A lone tyrosine, lying on a β-strand among lysines, acidic residues and aliphatic side chains, was the only aromatic residue in the site we are going to look at. It belonged to our target, a stress-response A/B barrel domain-containing protein from sordariomyceta.

Here was the target: MANRVHRITMFKLPSKDDQAKLLDQYHKLDASQQRDGKPYILSMVVGTADEDARSQGFTFVSKTEFASMDDMKYYDDGCQAHQALKDFVKGNLKPEGVTTVYFQPQAMGGVDHASK

And here was the starting design, a minibinder of 93 residues: SPPSLTDADLDELEVVARAAGDPEYLELVDWARLMNRHVAETQRALAAAEAAPDRNDDVVWAIKKDIEMLQDLGDVPLRAHIAKVERERGGGR

Folding the sequences together gives this model.
């Protein structure tokens, strides 16, 4: 069974224009992400948060999956496509906060996941 | 890359920003000061993670990445604004 590393990054971006710009940057990230010439990000799901008072100001969410902890470290330490996204955020957007968590699944369920 | 801006650096920059009457400059100094408070909190978490008897190097790595992001969120836009102001004041670009 593959032990993927799951990563969630959430942004407090109050500006809808900033949210749209960040979404465009994630499209660019997906188009050019690679390690040793091959795409290595196994899954990327990105979206703006629907309105909900429980969101605590978080307005934009990305979820990525990697084959290993080493690939997730590469995402931060060696991936030029991700570095371009991070540089864009720092130079062009005004996030009020950025939070990242990562985990290996301890349970996976729902009708789309067979338990066999 | 340049060293992170300290609170003492920000105190000096605040004086410059007030003398210039530049509200964007003051806002960026305030923002960098907020990020430095978050860095200080996160540095305490790093010290605790490094000293833990069951030290987890992946946790240490992750906290270091958080610190780097927080430092840049404060420093990058402020340094960019400072460079812009110095070019405009100098007129010798």
């Amino acid at each position: 069974m593959a032990n993927r590393v799951h990563r969630i990054t959430m942004f407090k971006l109050p500006s809808k224009d900033d949210q749209a710009k960040l979404l465009d940057q994630y499209h660019k990230l997906d188009a050019s992400q690679q390690r040793d010439g091959k795409p290595y990000i196994l899954s990327m799901v990105v979206g703006t948060a629907d309105e909900d008072a429980r969101s605590q100001g978080f307005t934009f969410v990305s979820k990525t999956e990697f084959a290993s902890m080493d690939d997730m470290k590469y995402y931060d330490d060696g991936c030029q496509a991700h570095q371009a996204l991070k540089d864009f955020v720092k130079g062009n957007l005004k996030p009020e906060g950025v939070t990242t968590v990562y985990f290996q699944p301890q349970a996976m369920g729902g009708v789309d996941h067979a338990s066999k | 890359s340049p060293p992170s801006l300290t609170d003492a650096d920000l105190d000096e920059l605040e004086v410059v920003a007030r003398a210039a009457g530049d509200p964007e400059y003051l806002e960026l100094v305030d923002w960098a000061r907020l990020m430095n408070r978050h860095v200080a909190e996160t540095q305490r978490a790093l010290a605790a993670a490094e000293a833990a008897p069951d030290r987890n190097d992946d946790v240490v790595w992750a906290i270091k990445k958080d610190i780097e992001m927080l430092q840049d969120l404060g420093d990058v836009p402020l340094r960019a604004h400072i460079a812009k102001v110095e070019r405009e004041r100098g007129g010798g670009r």

Every structure and outcome here was computed, and none was checked by experiment.

At the start, the binder's third helix made most of the contacts. At one end, its D58, W61, A62 and K65 faced the target's Y102 and the helical stretch from M69 to D77. Farther along, binder M69, D72, L73 and V76 gathered around target K90 and P95, while W31, from the binder's second helix, lay against target P95 and E96. Each variant carried two binder substitutions and was compared with the incumbent, the best design up to that point.

## Variant 1

We began with A62I and D72Q, both in the third helix, and the pair was predicted to weaken binding. A62 had rested against target Y102, and D72 had formed a salt bridge with target K90. The variant could not be placed reliably on the target. Losing the charge may have mattered, as may putting a β-branched residue in a helix.

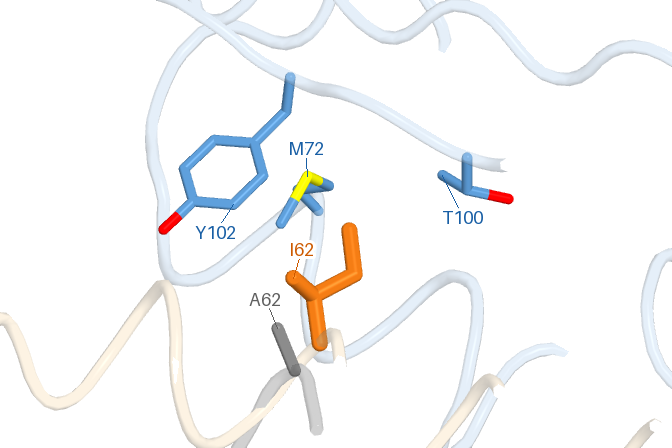
A62I beside target M72, T100 and Y102, with the old side chain gray, the new one orange and target residues blue. Here and below, any dashes link polar atoms that lie close in one sampled model; some don't hold up in repeat predictions, and the text doesn't count them.

## Variant 2

W61E and K65D, a turn apart in the same helix, were predicted to destabilize the complex severely. W61 had spread across the target's helix and hydrogen-bonded to its D77, with which binder K65 had formed a salt bridge. No dependable binding mode emerged. Most likely, the new carboxylates were unwelcome opposite the target's acidic D76 and D77.

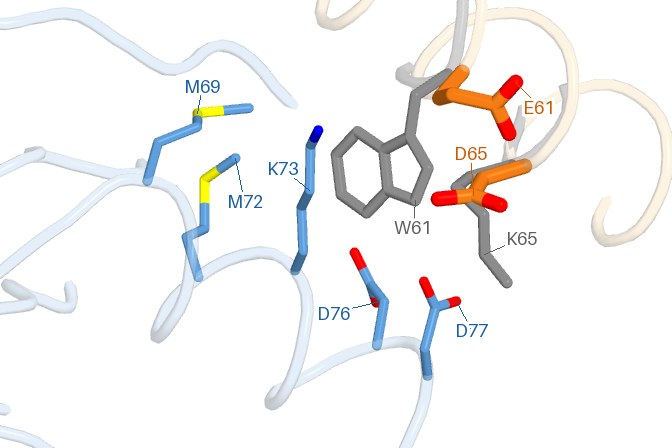
W61E and K65D, overlaid on the earlier design's pose, with target M69, M72, K73, D76 and D77.

## Variant 3

In the second helix, L28E and N36S were predicted to strengthen binding. L28 had made no lasting contact, whereas E28 formed a salt bridge with K94 in a target loop, and binder P77 now met that lysine too. Position 36 stayed out of the interface, so the glutamate seemed the likelier contributor, though it was not tested alone. This variant became the incumbent.

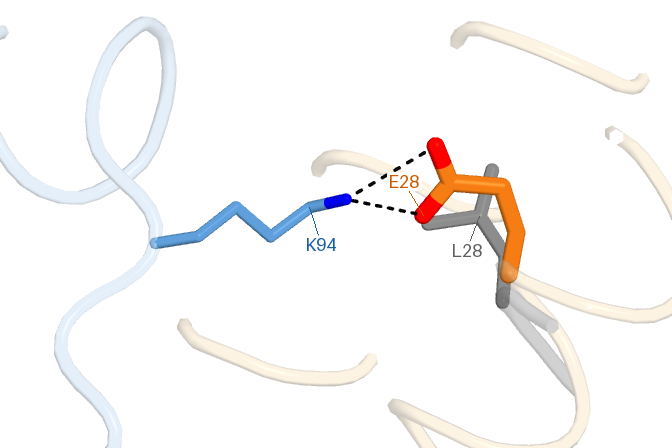
L28E with target K94.

## Variant 4

With A62F and M69F in its third helix, the design was predicted to bind better. The alanine had reached only target Y102, but F62 also touched target M69, M72 and K73. At binder position 69, the methionine had lain against target V89 and K90, and the new ring sat against K86, K90 and V98.

Binder W61 gave up its contacts with target M69 and M72 and its hydrogen bond to D77. Presumably the added nonpolar packing outweighed that; remember that a lysine offers a hydrocarbon stem as well as a charge. Both phenylalanines were carried forward.

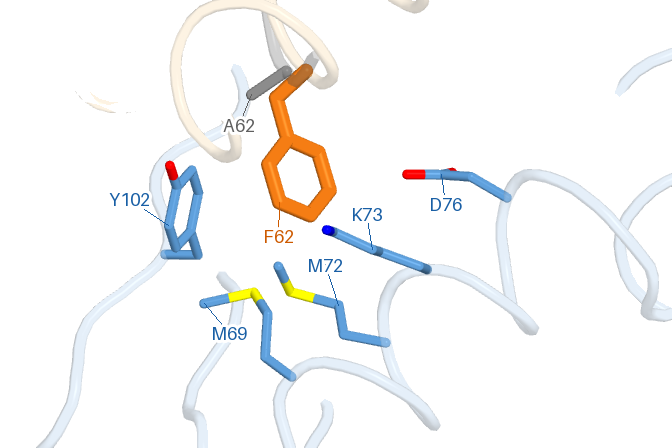
A62F among target M69, M72, K73, D76 and Y102.

## Variant 5

At those same positions, F62W and F69D were expected to hurt badly. Both phenylalanines had been nestled against the target, and without them there was no trustworthy model of the complex. Tryptophan may have been too bulky beside target Y102, and aspartate was probably a poor partner for target V98.

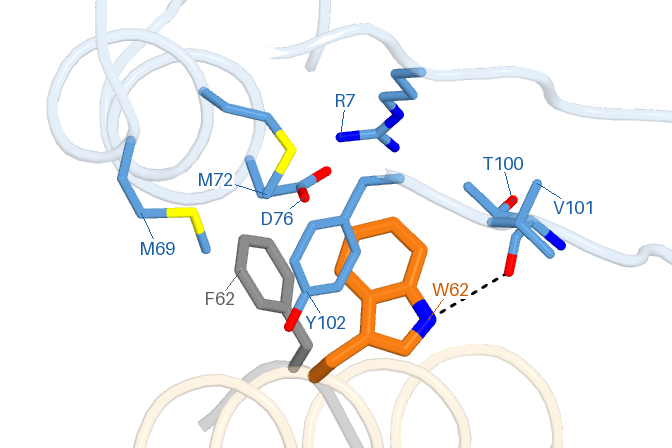
F62W with target R7, M69, M72, T100 and Y102.

## Variant 6

Next came W31I with F69D, predicted to weaken binding greatly. W31 had covered target K94, P95 and E96, of which isoleucine kept only K94, and binder P77 lost its contact with that lysine. D69 gained a salt bridge to target K86, but it gave up the ring's packing and sat near the like charge of target D76. A new salt bridge, you see, did not guarantee a better design.

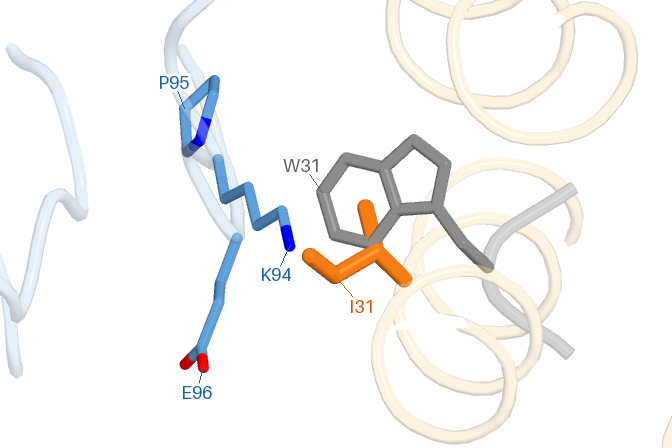
W31I beside target K94, P95 and E96.

## Variant 7

The variant carrying F62S and F69W was predicted to bind worse. Serine only grazed target Y102, leaving the rest of the phenylalanine's contacts behind. W69 kept the old ring's partners and added target V89, while binder W61 recovered its contact with target M72 and its hydrogen bond to D77. Those gains apparently could not repay the loss at position 62.

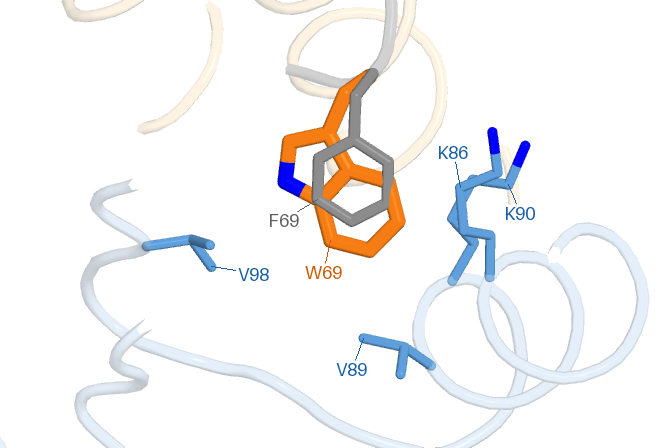
F69W with target K86, V89, K90 and V98.

## Variant 8

Pairing D58Y with F69W was predicted to destabilize the complex markedly. Early in the third helix, D58 had formed a salt bridge with target K73. Tyrosine instead leaned on target M69 and K73 and hydrogen-bonded to their backbone, while W69 exchanged target V98 for V89. The lost charge pair was a plausible cost, but the contacts did not fully explain so large a drop.

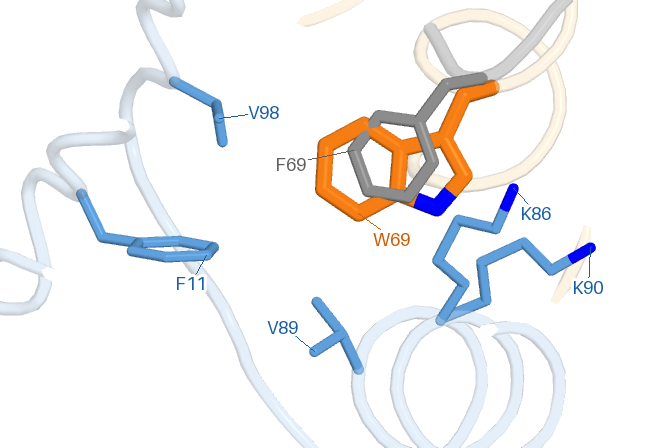
F69W among target F11, K86, V89, K90 and V98.

## Variant 9

W31D and W61E replaced a tryptophan in each contacting helix with an acid, and were expected to hurt a great deal. D31 only brushed target K94, which binder P77 also let go. E61 made no stable contact where W61 had covered target K73, D76 and D77. Both target patches already held acidic residues, and probably suited broad rings better than more negative charge.

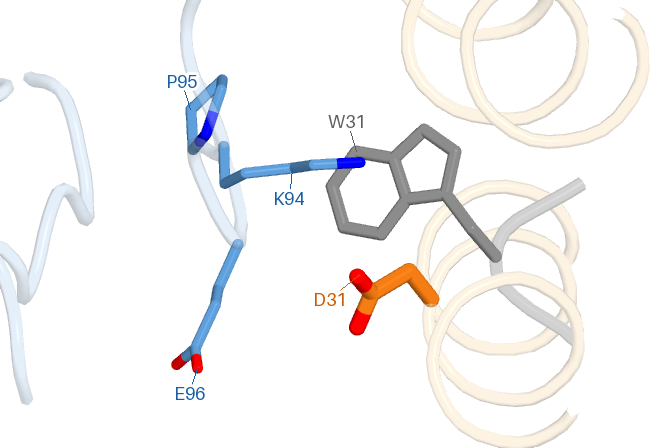
W31D beside target K94, P95 and E96.

## Variant 10

With D58P and L73K, the design was predicted to bind far worse. D58 had paired with target K73, and binder L73 had tucked against target V89, K90 and P95. No convincing placement was found for the variant. Proline removed the acid and may have disturbed the helix, while lysine brought a positive charge to a nonpolar spot beside target K90.

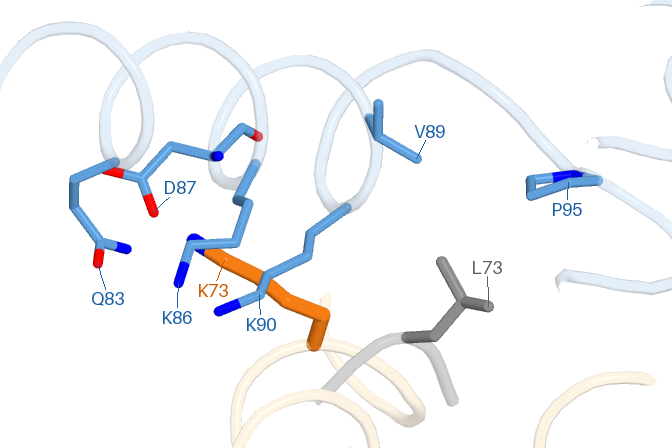
L73K, overlaid on the earlier design's pose, near target K86, V89, K90 and P95.

## Variant 11

F69W and L73Y enlarged neighbors on one face of the third helix, and were predicted to weaken binding sharply. The old side chains had shared the surface around target K90, reaching V98 on one side and V89 and P95 on the other. The variant's position on the target was too uncertain to read contacts from, so crowding was only a reasonable guess.

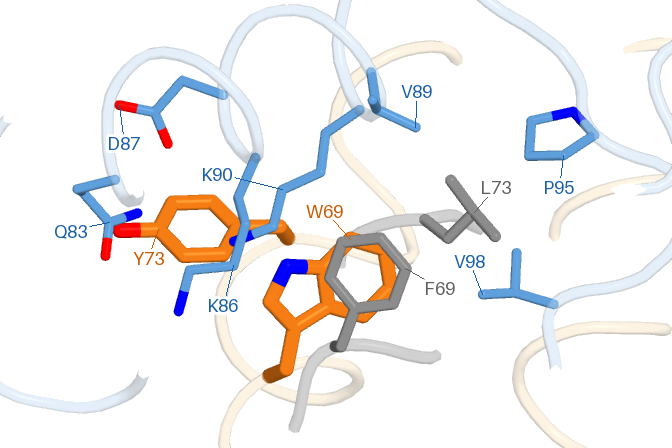
L73Y and F69W, overlaid on the earlier design's pose, with target K86, V89, K90, P95 and V98.

## Variant 12

Then came W31Q and P77Y, predicted to destabilize the complex substantially. Glutamine hydrogen-bonded to the backbone of target P95 but lost the tryptophan's packing. In the third helix, Y77 kept the proline's contact with target K94 and added packing and backbone hydrogen bonds at target N92 and L93. The missing ring at 31 may have outweighed this, or replacing the proline may have altered the helix.

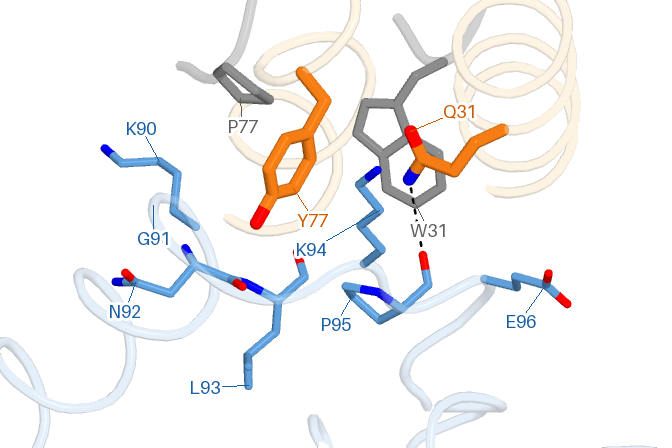
P77Y and W31Q along the target stretch from K90 to E96.

## Variant 13

E28L, a return to the starting residue, came with F69W, and together they were expected to hurt. Leucine scarcely reached target K94, and binder P77 lost touch with it, although binder E27 took over the salt bridge. W69 again traded target V98 for V89. Either substitution could have been responsible.

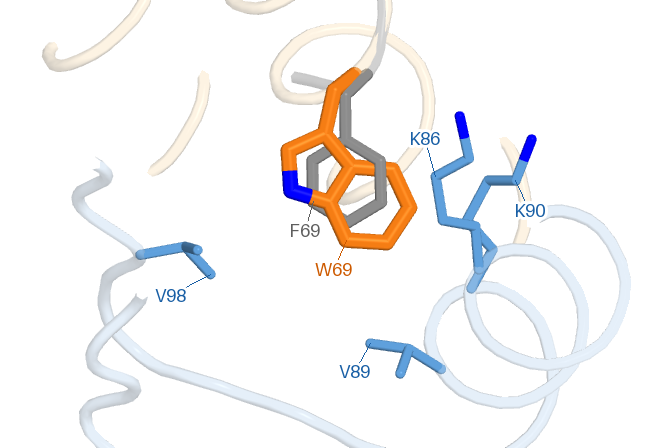
F69W against target K86, V89, K90 and V98.

## Variant 14

D54G, in a binder loop, and W61Y were predicted to weaken binding. Position 54 had no persistent contact before or after. Tyrosine stayed against target K73 and hydrogen-bonded to D77, but lacked the tryptophan's packing against target D76 and D77. This suggested that the larger ring was useful, though glycine may also have loosened the loop.

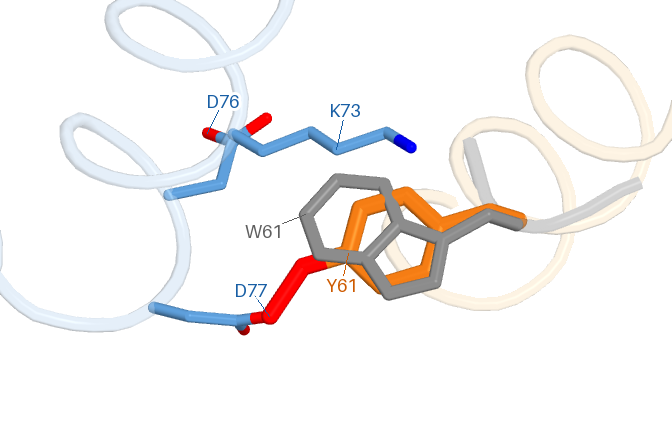
W61Y with target K73, D76 and D77.

## Variant 15

Back in the second helix, W31Y and H38A were predicted to stabilize the complex greatly. W31 had lain across target K94, P95 and E96; tyrosine kept the packing against K94 and hydrogen-bonded to the backbone of P95. Glutamine had made such a bond in a variant that fared badly, so having ring and bond together may have been what counted. H38A removed a glancing contact with target E96 and could also have contributed. This variant became the incumbent.

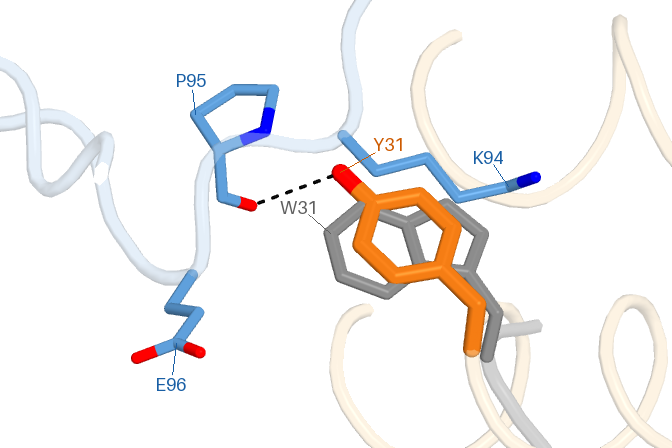
W31Y beside target K94, P95 and E96.

## Variant 16

A51G, in the second helix, and L70H, in the third, were predicted to leave binding about the same. Neither original residue had engaged the target steadily, and G51 did not either. H70 rested on target V98 and hydrogen-bonded to its backbone, but binder F69 lost a contact it had made with target V89 in the incumbent. Gain and loss perhaps canceled, and the incumbent stayed.

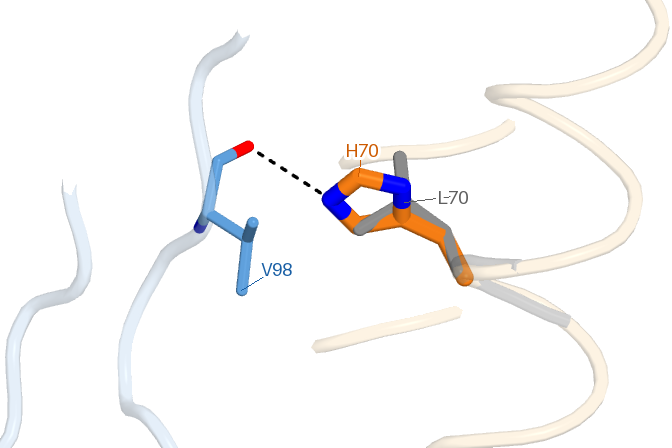
L70H with target V98.

## What the predictions favored

Variant 15 was the best design overall, carrying L28E, W31Y, N36S, H38A, A62F and M69F. It was predicted to bind far better than the start, with a confidently modeled interface.

Its sequence was: SPPSLTDADLDELEVVARAAGDPEYLEEVDYARLMSRAVAETQRALAAAEAAPDRNDDVVWFIKKDIEFLQDLGDVPLRAHIAKVERERGGGR

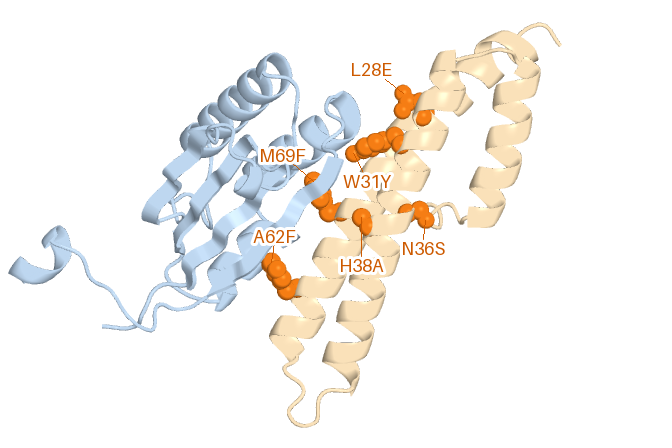
The whole final complex, with the target pale blue, the binder pale orange and side chains that differ from the start as orange spheres.

So what did this target want? Because substitutions came in pairs, each preference was an inference. The predictions favored aromatic rings matched in size to their places along the binder's third helix: tryptophan at 61 over target K73, D76 and D77, phenylalanine at 62 against target M72, T100 and Y102, and phenylalanine at 69 among target K86, V89, K90 and V98. They also favored leucine at 73 beside target V89 and P95, and at 31 a tyrosine that could both lie against the target's loop and hydrogen-bond to its backbone.

Around these, the favored design kept complementary charges, with binder E28, D58 and D72 meeting target K94, K73 and K90 respectively, and binder K65 meeting target D77. The predictions went against variants that removed those charges, put acids at binder positions 31, 61 or 69, or put lysine or tyrosine at 73. Nor did they reward sheer bulk, since every variant with tryptophan at 62 or 69 was predicted to bind worse than its incumbent.